# Side-chain requirements of a nanobody directed at 4-hydroxybenzoyl-CoA thioesterase

The target was 4-hydroxybenzoyl-CoA thioesterase from Betaproteobacteria: MKPSRLEFVVDFADCDPARIVYYPRYFEWFDRATERLFRERGLAWPELWAQYRLAGFPIVDAAAKFLGPSRFGDHIIIESWIGEWRNKLFQVQHRVINADQTVVEGHELRVWALRDPVNPEGMKAGPIPMEIRARFEE

The starting binder was a 117-residue nanobody (VHH): EVQLVESGGGLVQPGGSLTLSCAASGFTSSILFMAWYRQAPGKKRELVAFIFSNGDAVYMDSVKGRFTISRDNAKNSVYLQMNSLRAEDTAVYYCAALPRGGYQASWGQGTLVTVSS

In silico complex, binder last:
């Protein structure tokens, strides 16, 4: 499976007073990286959600291992890929690279959540279509 | 302030049953889902089951058929009925709730379940 890549420079707003990336920022970046992973495969979320009547991909588990810091001005790359498909869930893996070293490893477990036809604020987990999984086989 | 309080843990024999409870308070937005996780000694925390506000529930394979998750929206409470308990179910069980629009769940302090003869 080919990773997607999200590249940017650490901004001052991303950092704590010691000019090191404030750790929750990584999870915001992982969410953005997951959206990019789907979009690069022709699965832009607004269209995907309309086509499959999705309410979204809520995160039911997330974790990261912090192996080293990143600082203001660092150029970072986030590589992301699908680590596992389950019936109604999928796991996204992330690797944060700084100066050619992995500094954070992360993952999240997401739900293929359909809109509840009765309650618009409700969600129902549903099976992930095989044609969706096939988009990530390259 | 946000609080999740687990209860109902204890010592139980293999094949026995136990009901865990968790009450959530202090949330300013609606709760998207509530979930149970567990962490056995020396192992990573793992998801056990979760439930959306409409009652739709999802179970991990290791507990499917033995555990039942349920939710009382009026009380912002979630329950885990554990049946046919095994030694490998021994763990600290954590309740979590994810508010709508949140990235990370709020967590309780955990309740210990020990399955031992």

The site comprised a largely hydrophobic strand surface (target Val60, Leu89, Val111, Met123 and Ala125), adjoining loops (including Pro58, Ile59, Asp116 and Glu121) and helical residues between Tyr23 and Asp31. Residues are numbered sequentially along each chain, not by an antibody scheme.

Every structure and binding effect described here was predicted computationally, not measured. Each mutant was made from, and compared with, the running best, initially the starting design.

## 1. Phe52 to Met

Binder Phe52, in CDR2, lay against target Pro58, Val111 and Met123. Changing it to Met was predicted to weaken binding. No reliable pose emerged, but a flexible chain probably filled this hydrophobic patch less well than a ring.

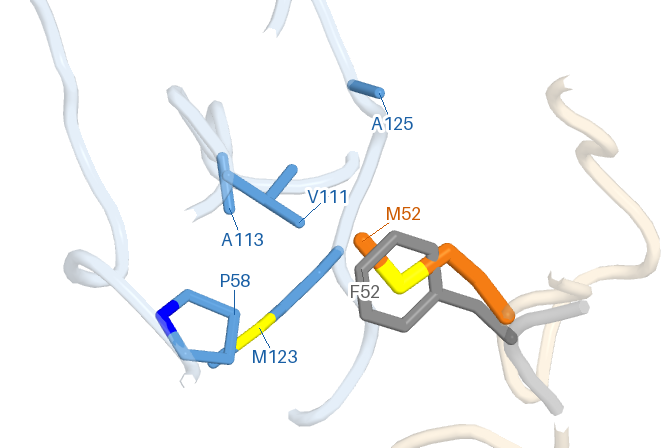
Phe52 to Met, with the old side chain in gray, the new in orange and target residues, including Pro58, Val111 and Met123, in blue. Dashes in these pictures mark polar contacts in a single prediction; the discussion ignores those that don't recur across predictions.

## 2. Asp56 to Tyr

Tyr replaced CDR2 Asp56, which touched target Lys124 and hydrogen-bonded to the Ala125 backbone. The modelled interaction got weaker. The pose was uncertain, although a bulky ring would plausibly disrupt this short polar contact.

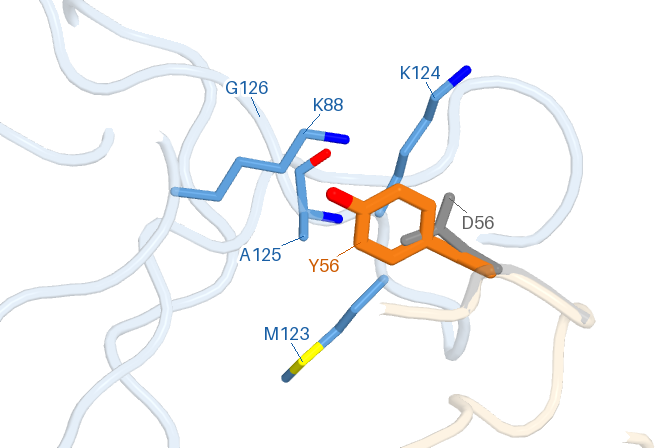
Asp56 to Tyr, overlaid on the earlier pose near target Lys124 and Ala125.

## 3. Phe52 to Leu

Binder Phe52, facing target Pro58, Val111 and Met123, was next changed to Leu. This edit was predicted to impair binding and gave no dependable pose. As with Met, hydrophobicity alone apparently could not replace the ring.

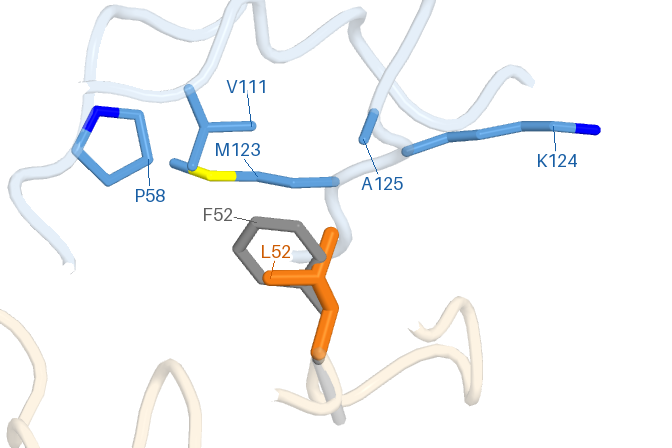
Phe52 to Leu, overlaid on the earlier pose near target Pro58, Val111 and Met123.

## 4. Phe33 to Tyr, Phe50 to Asn and Leu98 to Met

Before these edits, CDR1 Phe33 contacted target Ile59 and Val60, CDR2 Phe50 covered Val60, Leu89 and Val111, and CDR3 Leu98 grazed Ile59. The combination was predicted to be deleterious, and its placement was unresolved. A polar Asn facing hydrophobic residues was a plausible cause, but no edit was isolated.

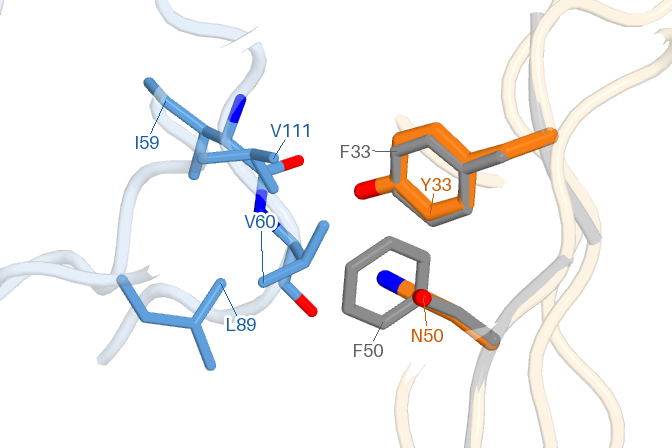
Phe50 to Asn and Phe33 to Tyr, overlaid on the earlier pose near target Ile59, Val60, Leu89 and Val111.

## 5. Phe33 to Leu

Binder Phe33, resting on target Ile59 and Val60, became Leu. The edit was predicted to improve binding, and this mutant became the running best. Leu33 retained only the Val60 contact, so the gain may have reflected an easier fit in limited space.

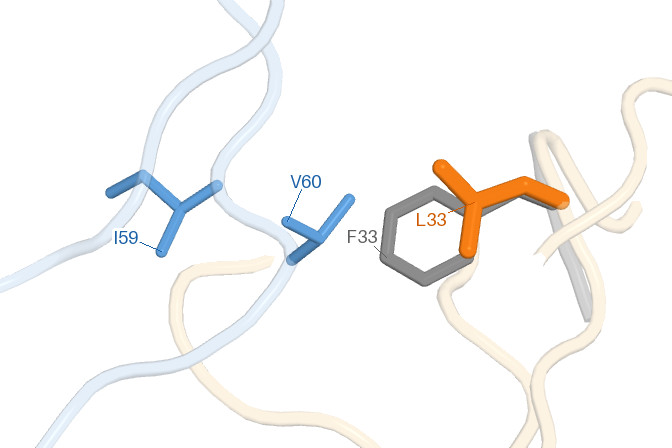
Phe33 to Leu beside target Ile59 and Val60.

## 6. Phe50 to Val, Phe52 to Trp and Val58 to Met

All three edits lay in CDR2. Phe50 covered target Val60, Leu89 and Val111; Phe52 now met target Val111, Met123, Lys124 and Ala125; and Val58 brushed target Lys88 and Ala125. The modelled interaction got much weaker, with no trustworthy pose. Resizing both rings may have spoiled the hydrophobic fit, although Met58 could also have contributed.

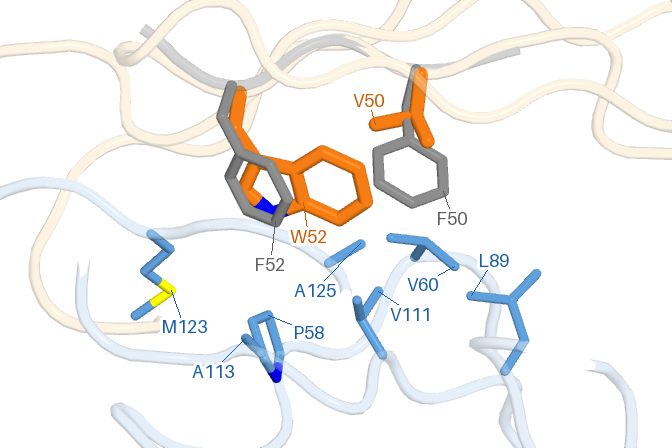
Phe52 to Trp and Phe50 to Val, overlaid on the earlier pose near target Val60, Leu89, Val111 and Met123.

## 7. Val58 to Gln

Gln replaced binder Val58, which lay just within reach of target Lys88 and Ala125. Binding was predicted to weaken greatly, and the mutant could not be placed reliably. Such marginal contacts did not explain the loss, though a longer side chain may have lacked room.

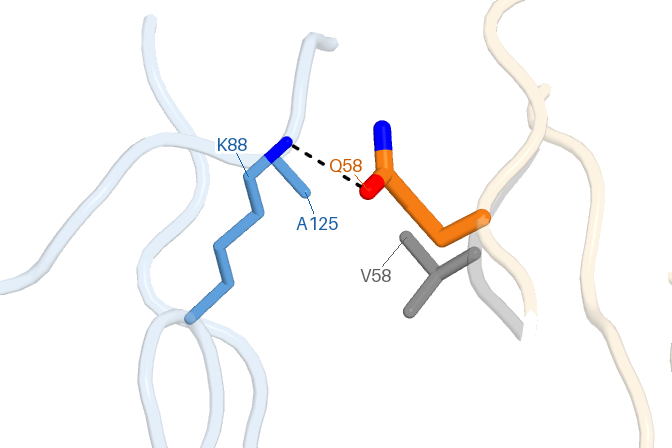
Val58 to Gln beside target Lys88 and Ala125.

## 8. Phe52 to Gln, Leu98 to Trp and Gln104 to Ile

Binder Phe52 lay on target Val111 and Met123 to Ala125. In CDR3, Leu98 skimmed target Ile59 and Gln104 had no stable partner. Together, the edits were predicted to be strongly deleterious. No pose was dependable; losing Phe52 probably contributed, given the earlier single edits there.

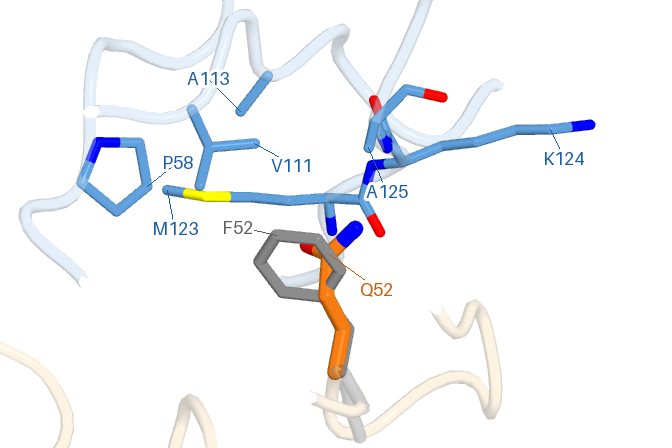
Phe52 to Gln, overlaid on the earlier pose near target Val111, Met123 and Ala125.

## 9. Asp56 to Asn

Binder Asp56, which touched target Lys124 and bonded to the Ala125 backbone, became its neutral amide. This was predicted to impair binding severely and left the pose undetermined. Because size was nearly unchanged, the carboxylate probably mattered, both as a hydrogen-bond acceptor and as a negative charge near the lysine.

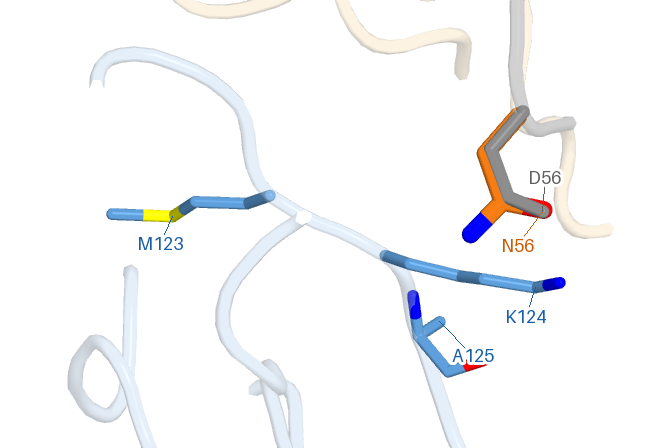
Asp56 to Asn, overlaid on the earlier pose near target Lys124 and Ala125.

## 10. Leu33 to Trp

Trp replaced binder Leu33, which sat against target Val60. The modelled interaction got far weaker. Although no convincing pose was obtained, the order of Leu over Phe and Trp suggested a size limit.

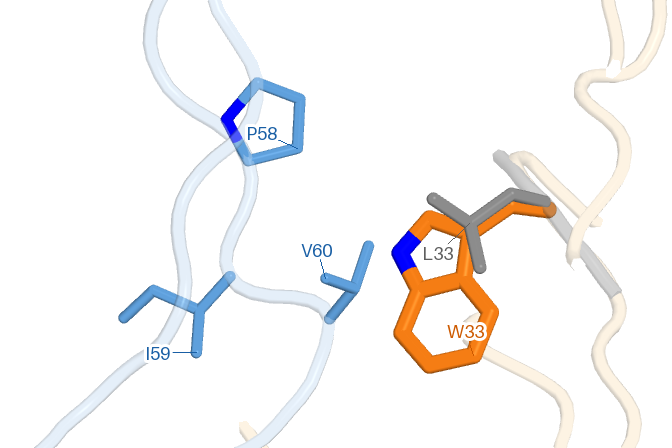
Leu33 to Trp, overlaid on the earlier pose near target Pro58, Ile59 and Val60.

## 11. Pro99 to Leu

CDR3 Pro99, which made no lasting target contact, became Leu. The edit was predicted to strengthen binding and was carried forward with Leu33. Leu99 also lacked a steady partner, so contacts did not explain the gain; removing proline's backbone constraint may have let the loop settle better.

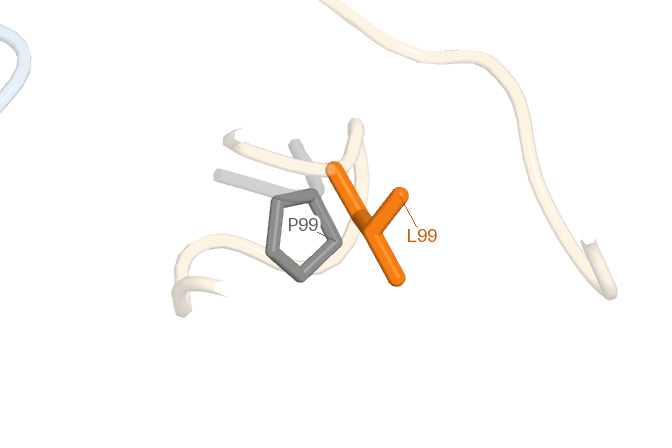
Pro99 to Leu, with no target residue near enough to draw.

## 12. Leu32 to Phe, Asn54 to Ile and Arg100 to Ile

CDR1 Leu32 touched target Met123. CDR2 Asn54 hydrogen-bonded to target Asp116 and the Met123 backbone, and CDR3 Arg100 to the Glu121 backbone. The mutant was predicted to bind more weakly. Phe32 reached target Pro58 and Met123, Ile54 lay against target Asp116, Met123 and Lys124, and Ile100 lost contact. The added packing apparently did not offset the missing hydrogen bonds.

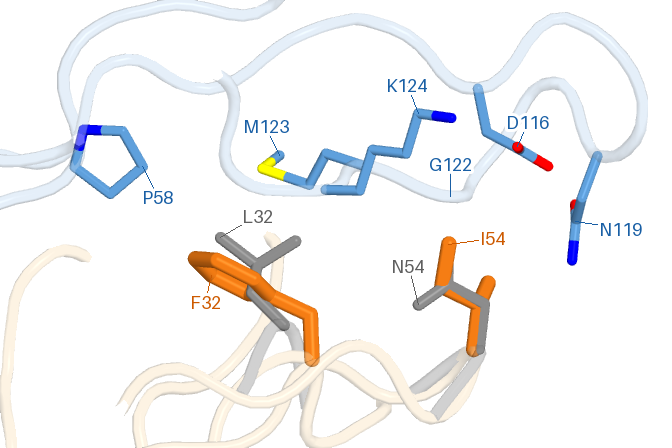
Asn54 to Ile and Leu32 to Phe beside target Pro58, Asp116, Met123 and Lys124.

## 13. Gly102 to Ala

Ala replaced CDR3 Gly102, which had no persistent target contact. The edit was predicted to be deleterious. Ala102 remained unengaged, while binder Tyr103 gained contacts with target Glu28 and Asp31. These did not account for the loss; the loop may have needed glycine's flexibility.

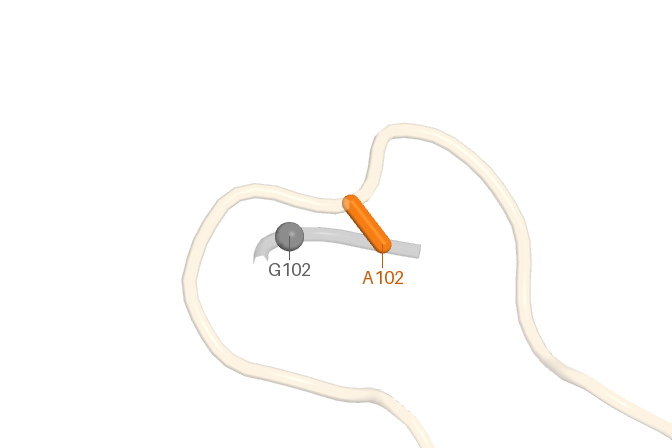
Gly102 to Ala, with no target residue within drawing range.

## 14. Phe50 to Glu, Asn54 to Tyr and Asp56 to Asn

Binder Phe50 covered target Val60, Leu89 and Val111, while Asn54 and Asp56 supplied hydrogen bonds to target Asp116, Met123 and Ala125. These edits were predicted to weaken binding greatly, and no pose was credible. Asn56 alone had been very costly, so any further penalty from burying Glu50 or losing Asn54 could not be separated.

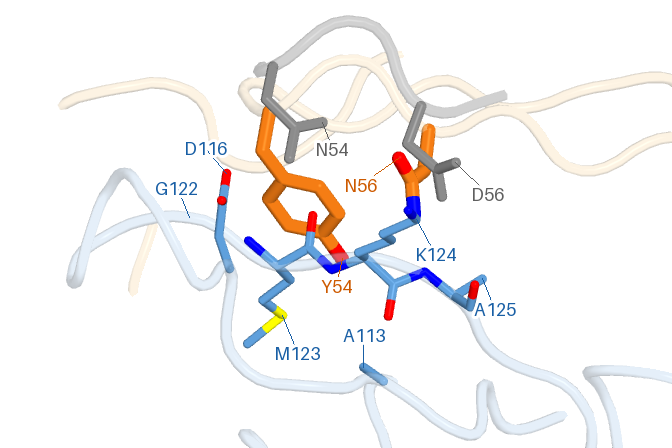
Asn54 to Tyr and Asp56 to Asn, overlaid on the earlier pose near target Asp116, Met123, Lys124 and Ala125.

## 15. Val58 to Ala, Leu98 to Asn and Ala105 to Leu

Binder Val58 now lightly touched target Leu89 and Ala125, Leu98 grazed target Pro58 and Ile59, and CDR3 Ala105 had no steady contact. The modelled interaction got stronger, and all three edits entered the running best.

Asn98 hydrogen-bonded to the target Ile59 backbone, Leu105 lay across target Ile59, Val60 and Asp61, and Ala58 had no stable partner. The pose shifted, bringing binder Tyr37, Phe50 and Phe52 against target Asp61, Ala125 and Pro58, respectively. Binder Leu47, Phe52 and Met60 lost their respective contacts with target Val60, Lys124 and Leu89. Closer engagement by CDR3 was a likely reason for the gain, but no single edit could be credited.

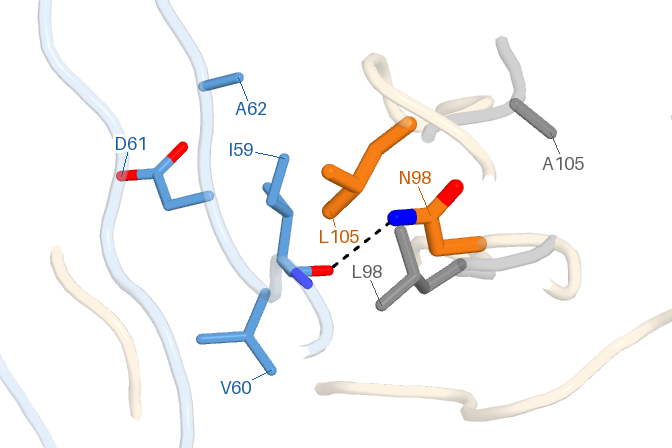
Ala105 to Leu and Leu98 to Asn near target Ile59, Val60 and Asp61, with the old binder overlaid on the new pose.

## 16. Gln104 to Ile

Binder Gln104, now touching target Phe27 in a helix, became Ile. This was predicted to impair binding severely. Yet Ile104 contacted target Pro24 and Phe27, binder Tyr37 gained packing against target Val60, and binder Arg45 formed a salt bridge with target Asp61. The contacts did not explain the result; a β-branched residue may have strained the loop.

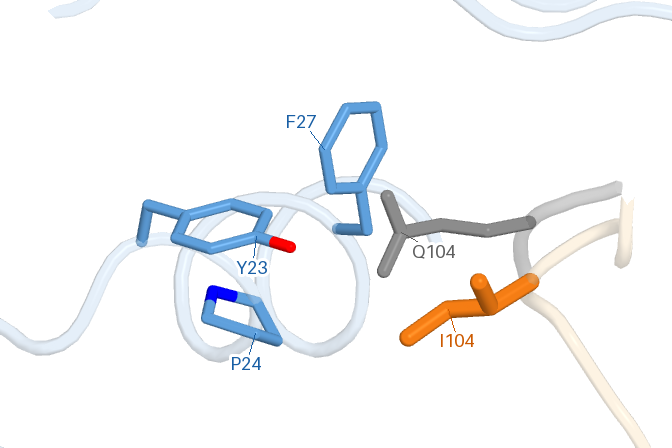
Gln104 to Ile beside target Tyr23, Pro24 and Phe27.

## 17. Asn98 to Asp

Asp replaced binder Asn98, which hydrogen-bonded to the target Ile59 backbone. The edit was predicted to be strongly deleterious, with no reliable pose. If the amide donated its hydrogen bond to a backbone carbonyl, a carboxylate could not substitute and would be costly to bury.

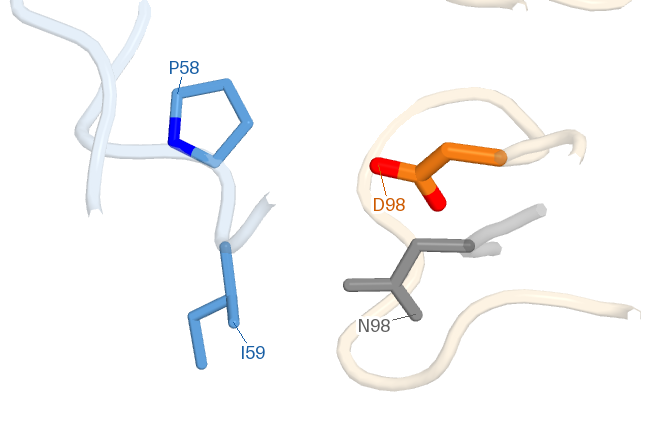
Asn98 to Asp beside target Pro58 and Ile59.

## 18. Arg100 to His

Binder Arg100, bonded to the target Glu121 backbone, became His. Binding was predicted to weaken. His100 held no steady contact, probably because it was too short to reach that loop.

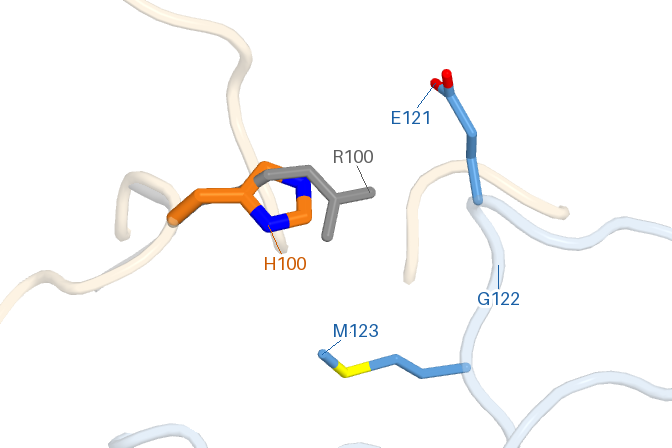
Arg100 to His beside target Glu121, Gly122 and Met123.

## The final design and the target's preferences

The best design overall was mutant 15: EVQLVESGGGLVQPGGSLTLSCAASGFTSSILLMAWYRQAPGKKRELVAFIFSNGDAAYMDSVKGRFTISRDNAKNSVYLQMNSLRAEDTAVYYCAANLRGGYQLSWGQGTLVTVSS

It carried Phe33 to Leu, Val58 to Ala, Leu98 to Asn, Pro99 to Leu and Ala105 to Leu. It was predicted to bind far better than the start, with moderate confidence in the modelled interface.

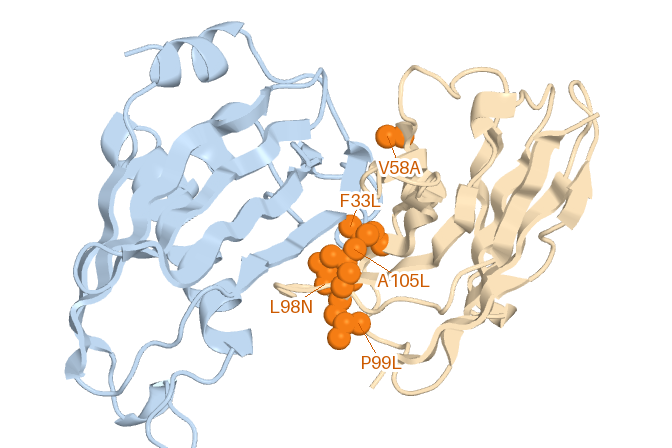
The final complex, with the target in pale blue, the binder in pale orange and side chains differing from the start as orange spheres.

The predictions favored a hydrophobic centre, with binder Phe50 and Phe52 over target Val60, Leu89, Val111 and Met123, accompanied by Leu32 and a modestly sized Leu33. Around it, the preferred design hydrogen-bonded to the target backbone through Asn54, Asp56, Asn98, Arg100 and the untested framework Tyr37. Single edits supported a carboxylate at 56, an amide at 98 and a long donor at 100. In CDR3, the predictions also favored Leu99, Gly102 and Gln104, while Leu105, like CDR2 Ala58, was supported only in combination.

They disfavored replacing the ring at binder position 52, placing large aromatics at 33, Gln at 58 or Ile at 104, and trading hydrogen bonds for hydrophobic bulk. Additional contacts alone did not ensure stronger predicted binding.